Side-chain preferences of a nanobody against a Cytobacillus transglycosylase

The site on this Cytobacillus transglycosylase poses a mixed chemical problem. A helical surface sets exposed methionine and leucine side chains beside acidic ones, while the neighbouring strands and loops carry aromatic and basic groups. A binder has to cover the nonpolar surface while accommodating charges of both signs. All structures and binding effects described here are model predictions, not experimental findings.

Target sequence: MAFNFVVCKGCKGKFRNKNTHKPFVGYYNREPVYKHFYSCPSCNYEHVIRLYHPTTNKWYDEVMCLDLSLCMHQYNIVEYQKTLIDYEIAIEELNKANNKIKRKLGLE

Starting nanobody: EVQLVESGGGLVQAGGSLRLSCVASGITVSNEALAWYRQPPGNERDWVATIVGDRTFYADSVKGRFTVSRDNAKNTLYLQMNSLEPEDTATYYCWDDYLKIWGQGTLVTVSS

Backbone model:
């Protein structure tokens, strides 16, 4: 049996992240934003998985694709280094997109 | 509760085909990075294929034989396995890379 346990950032307790919530939390650039998270059952700390919005969705997918490409190039130093540059750019762009939405909507 | 439930495994002759299914609940498959992994008996879990948005990625050992896809209306991830070989014998697992959650697996046995 596979166990899907996480450690709470708030209280350090272990629990299963089975019940997630994805409420609408506002608009950004006229598109809805949803916050996907689960809560610690002991201390109610919210563990945000991701924000869903066209701008963040694009970069979550790009980061994942570049991460896979890094793994596939792990024995080709030239391709690995090229992909790593793109990966670091994509991470920065994802952080920018998340932060713009968080600031506009008062999240975090 | 988030669940990934695999099905479609079984015994098949070499050269044959199977289609595995992974039915998701508590998530929307089109918003996730979903993958298939396999664990041969007595061995470590190996990556097989991943789908992210419209892009697909395959391990070299399955390229051209396996196809990963999804049906958003059924909230289901698929793995079409063709030209099966005895070396494809394994328990196949569905994986959500954003949530870090495994399914329980479905056994595929490929006989000579």
């Amino acid at each position: 049996m596979a166990f899907n346990f996480v450690v709470c950032k708030g209280c350090k307790g272990k629990f299963r992240n089975k019940n997630t919530h994805k409420p609408f939390v506002g608009y950004y650039n006229r598109e809805p934003v949803y916050k996907h998270f689960y809560s610690c059952p002991s201390c109610n700390y919210e563990h945000v998985i991701r924000l869903y919005h066209p701008t963040t969705n694009k970069w979550y997918d790009e980061v994942m694709c570049l991460d896979l490409s890094l793994c596939m190039h792990q024995y080709n130093i030239v391709e690995y280094q090229k992909t790593l540059i793109d990966y670091e750019i994509a991470i920065e762009e994802l952080n920018k997109a998340n932060n713009k939405i968080k600031r506009k909507l008062g999240l975090e | 509760e988030v669940q990934l439930v695999e099905s479609g495994g079984g015994l098949v002759q070499a050269g044959g085909s199977l289609r595995l299914s992974c039915v998701a609940s508590g998530i929307t498959v089109s918003n996730e990075a979903l993958a298939w992994y396999r664990q041969p008996p007595g061995n470590e879990r190996d990556w097989v294929a991943t789908i992210v948005g419209d892009r697909t990625f395959y391990a070299d050992s399955v390229k051209g034989r396996f196809t990963v896809s999804r049906d958003n209306a059924k909230n289901t991830l698929y793995l079409q396995m063709n030209s099966l070989e005895p070396e494809d014998t394994a328990t196949y697992y569905c994986w959500d890379d954003y949530l870090k959650i495994w399914g329980q697996g479905t056994l595929v046995t490929v006989s000579s």

Residues are numbered sequentially along each chain, without an antibody numbering scheme. In the starting complex, binder Ala33, Trp47, Thr50, Val52 and Phe57 cover the target's helical stretch from Asp61 to Met72, and binder Arg55 forms a salt bridge with target Glu62. In CDR3, binder Tyr98 lies against target Arg50, Tyr60 and Met64, and binder Leu99 meets target His36 and Ile49. Every mutation is in the binder, and each mutant is made from and compared with the best design so far, initially this one.

The Tyr58Asn/Tyr98Arg mutant is predicted to be a much weaker binder. Position 58 in CDR2 only grazes target Met72 with either side chain. Arg98 loses the tyrosine's contact with target Met64 and its hydrogen bonds to Asp61 and the Tyr60 backbone, and it brings a positive charge close to target Arg50. Repulsion is a plausible cause, although the two mutations are not separated.

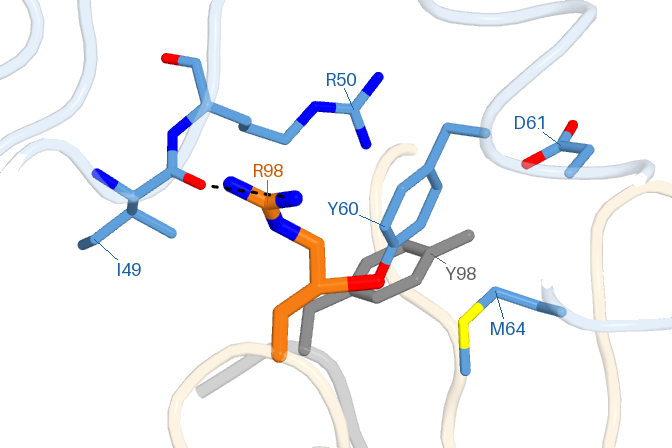
Tyr98Arg near target Arg50, Tyr60, Asp61 and Met64, with the old side chain in gray, the new one in orange and target residues in blue. These views use one predicted model apiece and draw its polar contacts as dashes; the discussion ignores those that don't recur across predictions.

The model indicates that Gly53Glu weakens the interface. This CDR2 glycine lightly touches target Asp61, whereas glutamate finds no stable partner. Despite new contacts with target Asn17 and Lys18, the binder loses the hydrogen bond from its Glu32 to target Tyr52 and the packing of its Ala33 and Val52 on target Met64. An acid near Asp61 may push the binder into a poorer position.

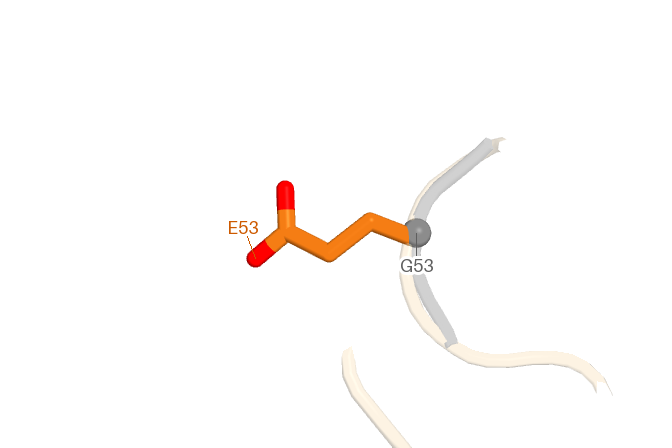
Gly53Glu, with the old binder overlaid on the new pose and no target residue near enough to draw.

Carrying Gly53Gln/Tyr98Gly, the binder is greatly impaired in predicted binding. Gln53 gains packing and a hydrogen bond with target Asp61, but Gly98 gives up the tyrosine's hydrogen bonds and only skims target Ile49 and Tyr60. The space left by the ring is the likelier cause, though neither mutation is isolated.

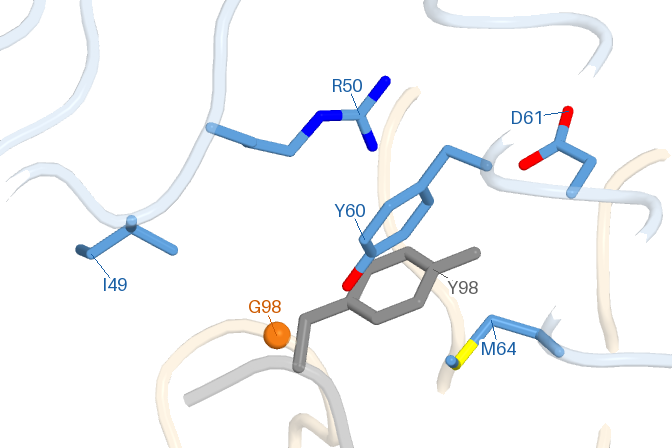
Tyr98Gly with target Ile49, Arg50, Tyr60, Asp61 and Met64.

With Gly26Met/Val52Arg, computed binding worsens sharply. The model cannot place this mutant reliably, so its contacts are unknown. Gly26 in CDR1 has no persistent target contact, while Val52 in CDR2 sits against target Asp61, Met64 and Cys65, where a long, charged side chain may not fit.

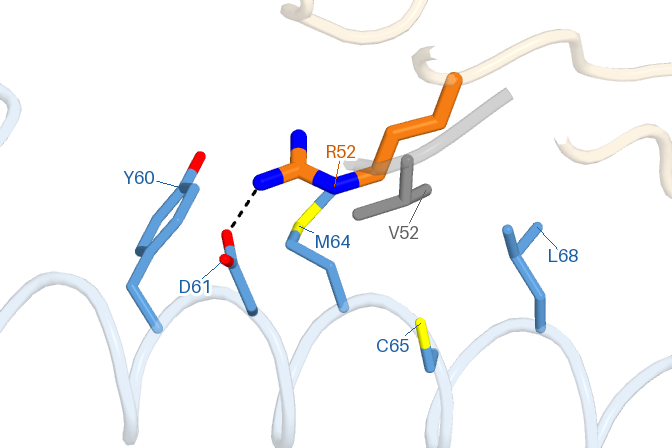
Val52Arg with target Tyr60, Asp61, Met64, Cys65 and Leu68.

Tyr58Leu is expected to leave the binder holding the target about as tightly as before. Leucine, like tyrosine, only brushes target Met72, which suggests that the ring and hydroxyl contribute little.

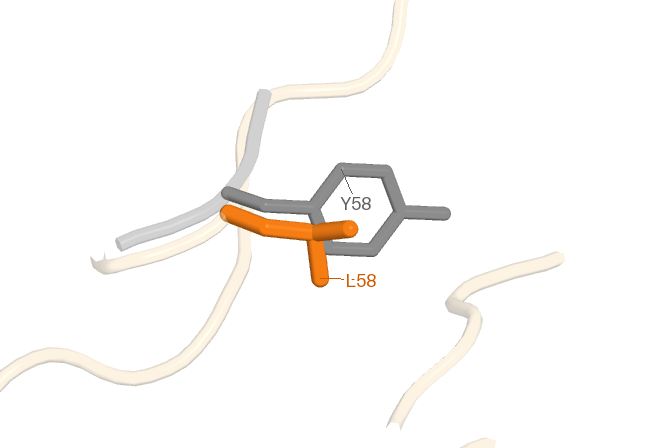
Tyr58Leu, with no target residue within drawing range.

Predicted binding after Phe57Met/Ile101Leu is worse than that of the best design so far. Phe57 in CDR2 spans target Cys65, Leu68 and Met72, and methionine reaches only the first two. In CDR3, Leu101 rests on target Asn4, which isoleucine only grazes. Binder Val52 also loses target Cys65, and binder Tyr98 loses its hydrogen bond to the target Tyr60 backbone. The decline cannot be assigned to either mutation alone.

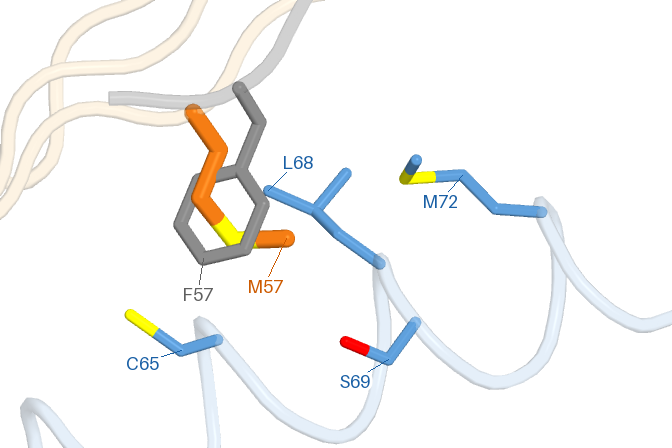
Phe57Met with target Cys65, Leu68, Ser69 and Met72.

The Arg55Tyr/Ile101Leu mutant is modelled as a far weaker binder, and no dependable complex emerges. Tyrosine cannot reproduce the salt bridge from Arg55 in CDR2 to target Glu62, which may explain the loss. However, Ile101Leu is shared with the previous mutant and could contribute to both results.

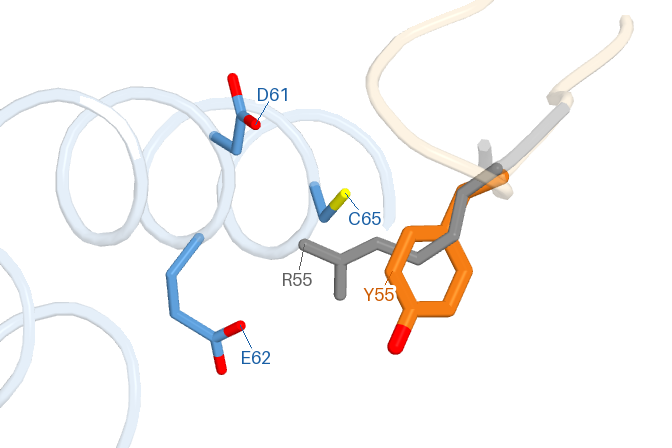
Arg55Tyr with target Asp61, Glu62 and Cys65.

According to the model, Ala33Leu greatly weakens the interface. This CDR1 position contacts target Met64 with either side chain, but the surroundings rearrange. Binder Glu32 loses its hydrogen bond to target Tyr52, binder Asp97 leaves Met64, and binder Tyr98 loses its bond to the target Tyr60 backbone. New contacts with target Thr20, Ile49 and Tyr52 do not compensate, suggesting that leucine is too large for the space.

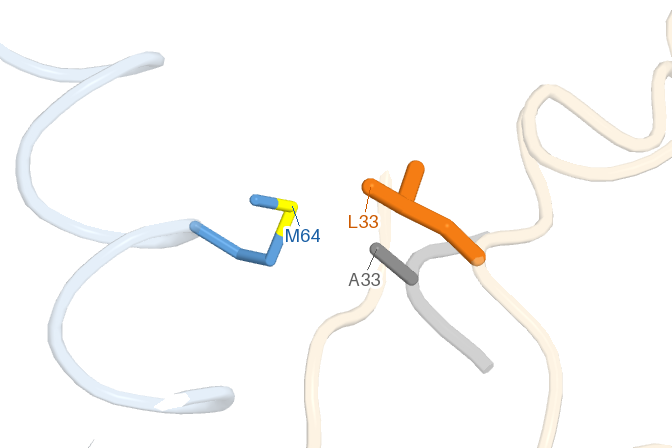
Ala33Leu beside target Met64.

With Tyr98Val, the binder is essentially unchanged in predicted binding. Valine keeps only the packing against target Tyr60 and makes neither of the tyrosine's hydrogen bonds. Those bonds therefore appear dispensable if an uncharged, hydrophobic side chain still covers Tyr60.

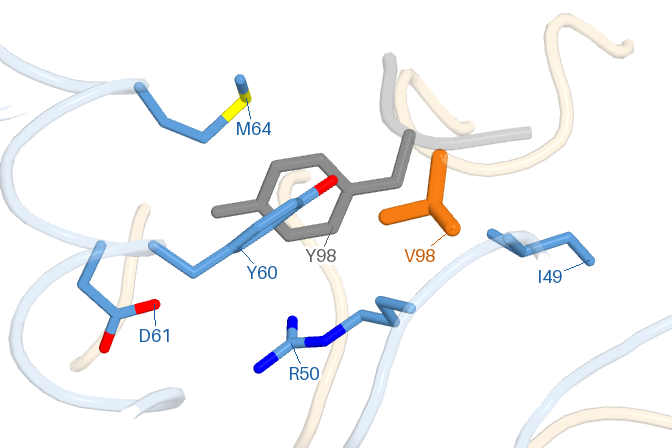
Tyr98Val with target Ile49, Arg50, Tyr60, Asp61 and Met64.

For Tyr58Arg, computed binding holds. Arginine stays at the margin of target Met72, where its charge seems to be tolerated. Elsewhere, binder Tyr93 gains a contact with target Phe3 and binder Asn31 loses one with target Tyr52.

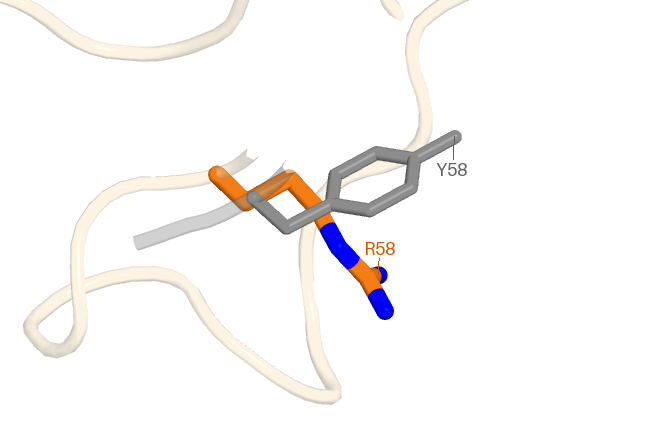
Tyr58Arg, with no target residue close enough to show.

Tyr58Phe should, by prediction, leave the binder about as firmly attached as before. Removing the hydroxyl preserves the faint contact with target Met72, and binder Trp47 loses its packing on target Leu68 at no evident cost.

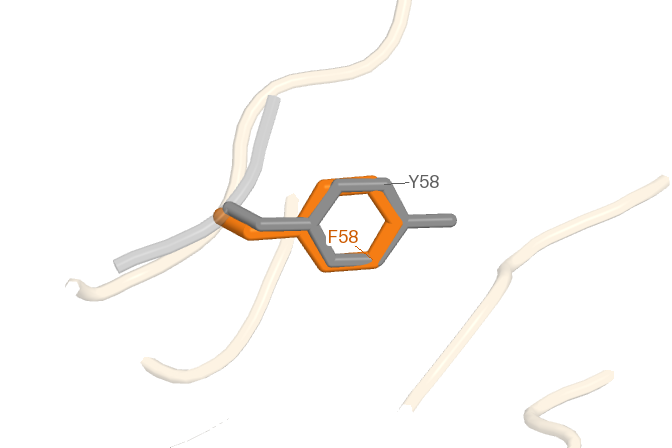
Tyr58Phe, with no target residue near enough to appear.

Modelled binding after Gly53Arg is on par with that of the best design so far. Arginine lies against target Asp61 and forms a salt bridge with it, perhaps repaying only the cost of desolvating and ordering a long side chain. The contrast with glutamate suggests that charge matters more than size here.

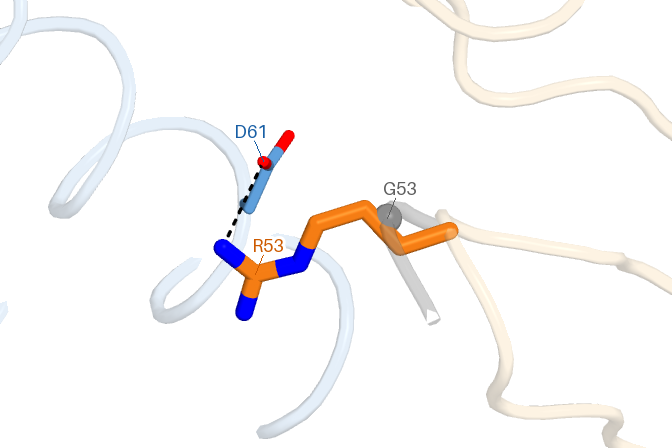
Gly53Arg beside target Asp61.

The Tyr98Lys mutant is predicted to bind much more weakly. Its placement is too uncertain for contacts to be read. Lysine, like arginine earlier, would put a positive charge in a site bordered by target Arg50, and this time no second mutation can be responsible.

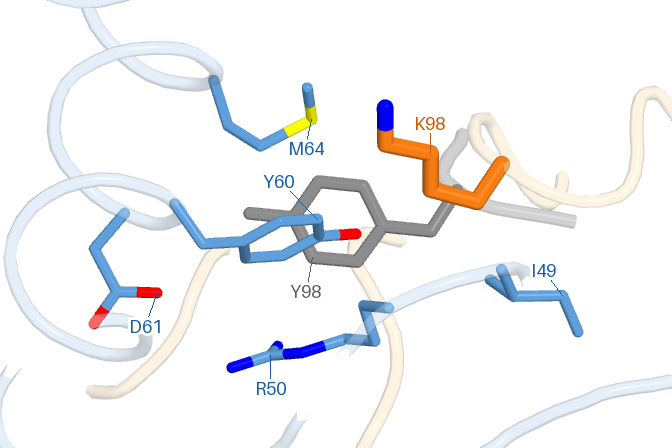
Tyr98Lys with target Ile49, Arg50, Tyr60, Asp61 and Met64.

The model finds that Asn31Asp/Leu99Ile strengthens the interface. The partners are unchanged, with Asp31 in CDR1 on target Tyr52 and Ile99 on target His36 and Ile49. A better fit of the branched isoleucine or attraction of the aspartate to nearby target Lys22 could contribute, but neither mutation is tested alone. Both are carried forward in the new best design so far.

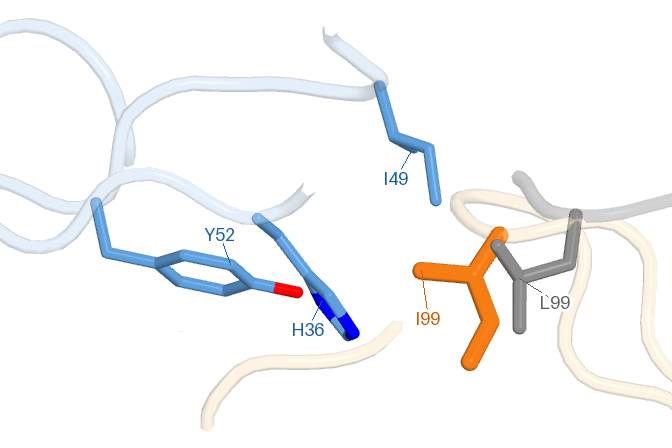
Leu99Ile with target His36, Ile49 and Tyr52.

Carrying Tyr58Ile as well, the binder is improved in predicted binding, and the mutation is retained. Isoleucine only grazes target Met72, as do all the other residues tried here, so direct contact does not explain the gain. Binder Ile99 acquires a backbone hydrogen bond with target Asn17, which hints at an indirect effect.

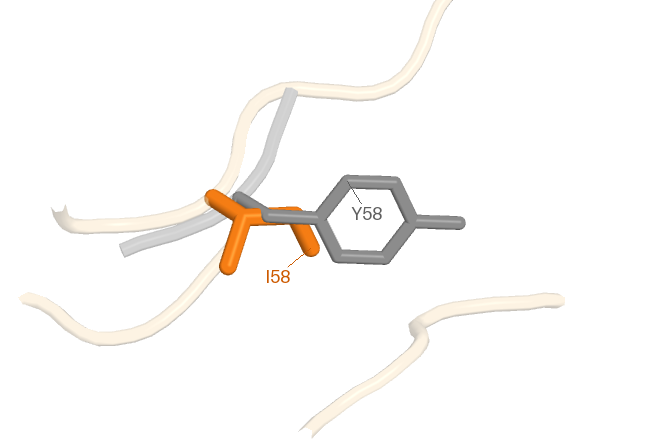
Tyr58Ile, with no target residue sufficiently close to draw.

With Phe57Gln, computed binding falls steeply. Glutamine keeps target Cys65 but loses Leu68 and Met72, probably because a polar amide is a poor cover for these hydrophobic side chains. The pose also shifts: binder Glu32 trades its hydrogen bond with target Tyr52 for one with His36, and contacts with target Phe3 and Thr20 disappear.

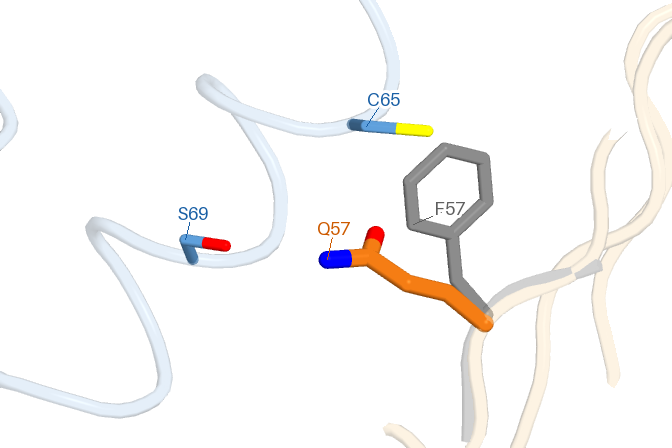
Phe57Gln with target Cys65 and Ser69, the old binder overlaid on the new pose.

Asp97Gly is expected to make the binder hold the target more tightly, and it joins the best design so far. The CDR3 aspartate presses on target Met64, whereas glycine hardly reaches it, and binder Val52 also loses its Met64 contact. Lost contacts do not explain a gain, but removing a carboxylate from a nonpolar surface, or freeing the loop backbone, might.

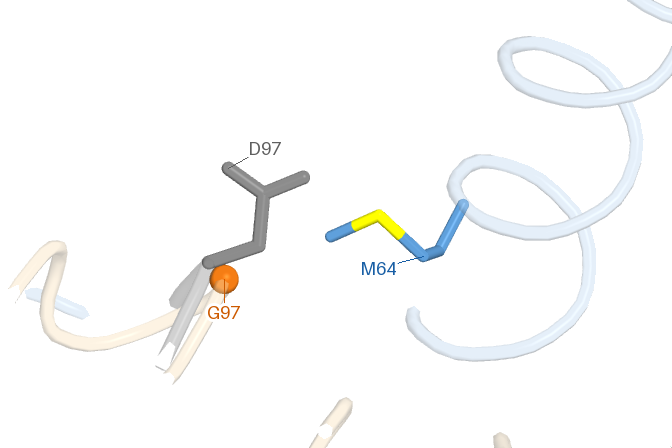
Asp97Gly beside target Met64.

Predicted binding after Phe57Ile matches that of the best design so far. Isoleucine covers target Cys65 and Leu68 without reaching Met72, and binder Val52 loses its Cys65 contact. Set against glutamine, this suggests that hydrophobic cover of Leu68 matters more than aromaticity. Methionine makes the same contacts as isoleucine, so the earlier decline may reflect its flexibility or the accompanying Ile101Leu.

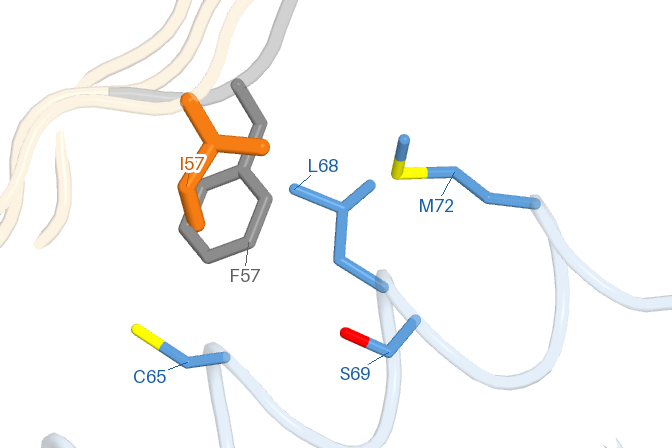
Phe57Ile with target Cys65, Leu68, Ser69 and Met72.

The Tyr98Asn mutant is modelled as a much weaker binder. Asparagine still touches target Tyr60 but loses Met64 and the hydrogen bonds to Tyr60 and Asp61. Neighbouring binder residues 99 to 101 lose contacts with target His36, Asn17 and Lys18. Since the similarly sized valine is tolerated in the starting design, polarity is the likely problem.

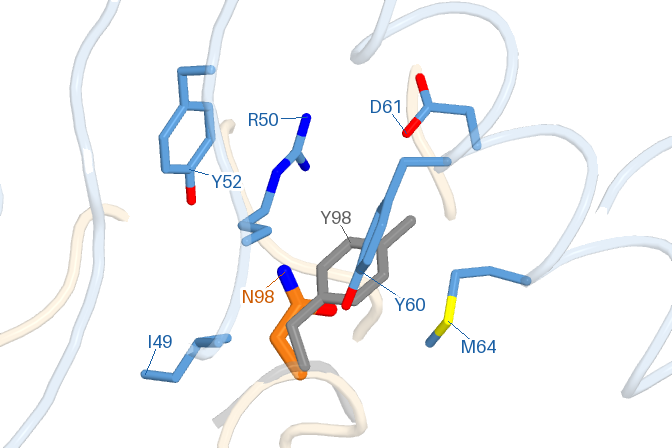
Tyr98Asn with target Ile49, Arg50, Tyr52, Tyr60, Asp61 and Met64.

The best design overall carries Asn31Asp/Tyr58Ile/Asp97Gly/Leu99Ile and is predicted to bind far better than the starting nanobody. Its interface is modelled with confidence and includes a salt bridge from binder Asp31 to target Lys22, along with backbone hydrogen bonds from binder Ile99 and Lys100 to target Asn17 and from binder Trp102 to target Asn4.

Final nanobody: EVQLVESGGGLVQAGGSLRLSCVASGITVSDEALAWYRQPPGNERDWVATIVGDRTFIADSVKGRFTVSRDNAKNTLYLQMNSLEPEDTATYYCWDGYIKIWGQGTLVTVSS

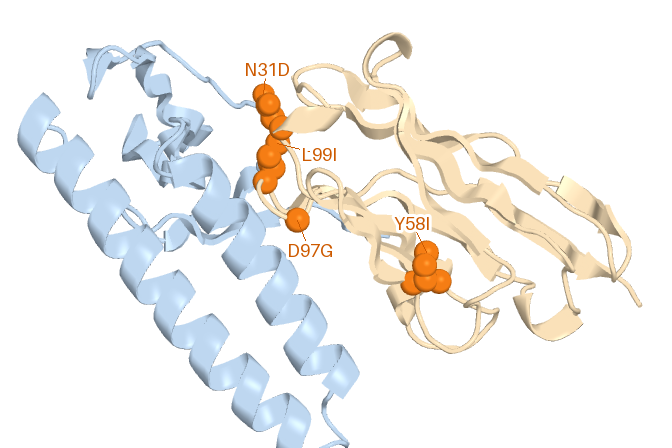
The final complex, with the target in pale blue, the binder in pale orange and side chains that differ from the start as orange spheres.

For this target, the predictions favor hydrophobic cover of the helical surface, with complementary charges around it. Binder position 98 needs tyrosine or a nonpolar residue such as valine against target Tyr60, and position 57 needs phenylalanine or isoleucine over target Cys65 and Leu68. Near target Met64, small residues are preferred, namely alanine at binder 33 and glycine at 97. Binder Asp31 and Ile99 are favored as a pair. Position 58 is permissive, with isoleucine doing best. Binder Val52 and Arg55, the latter paired with target Glu62, are best kept, although the evidence comes only from double mutants. The changes to avoid in the binder are a positive charge or small polar residue at 98, a polar amide at 57, added bulk at 33, and an acid at 53 beside target Asp61.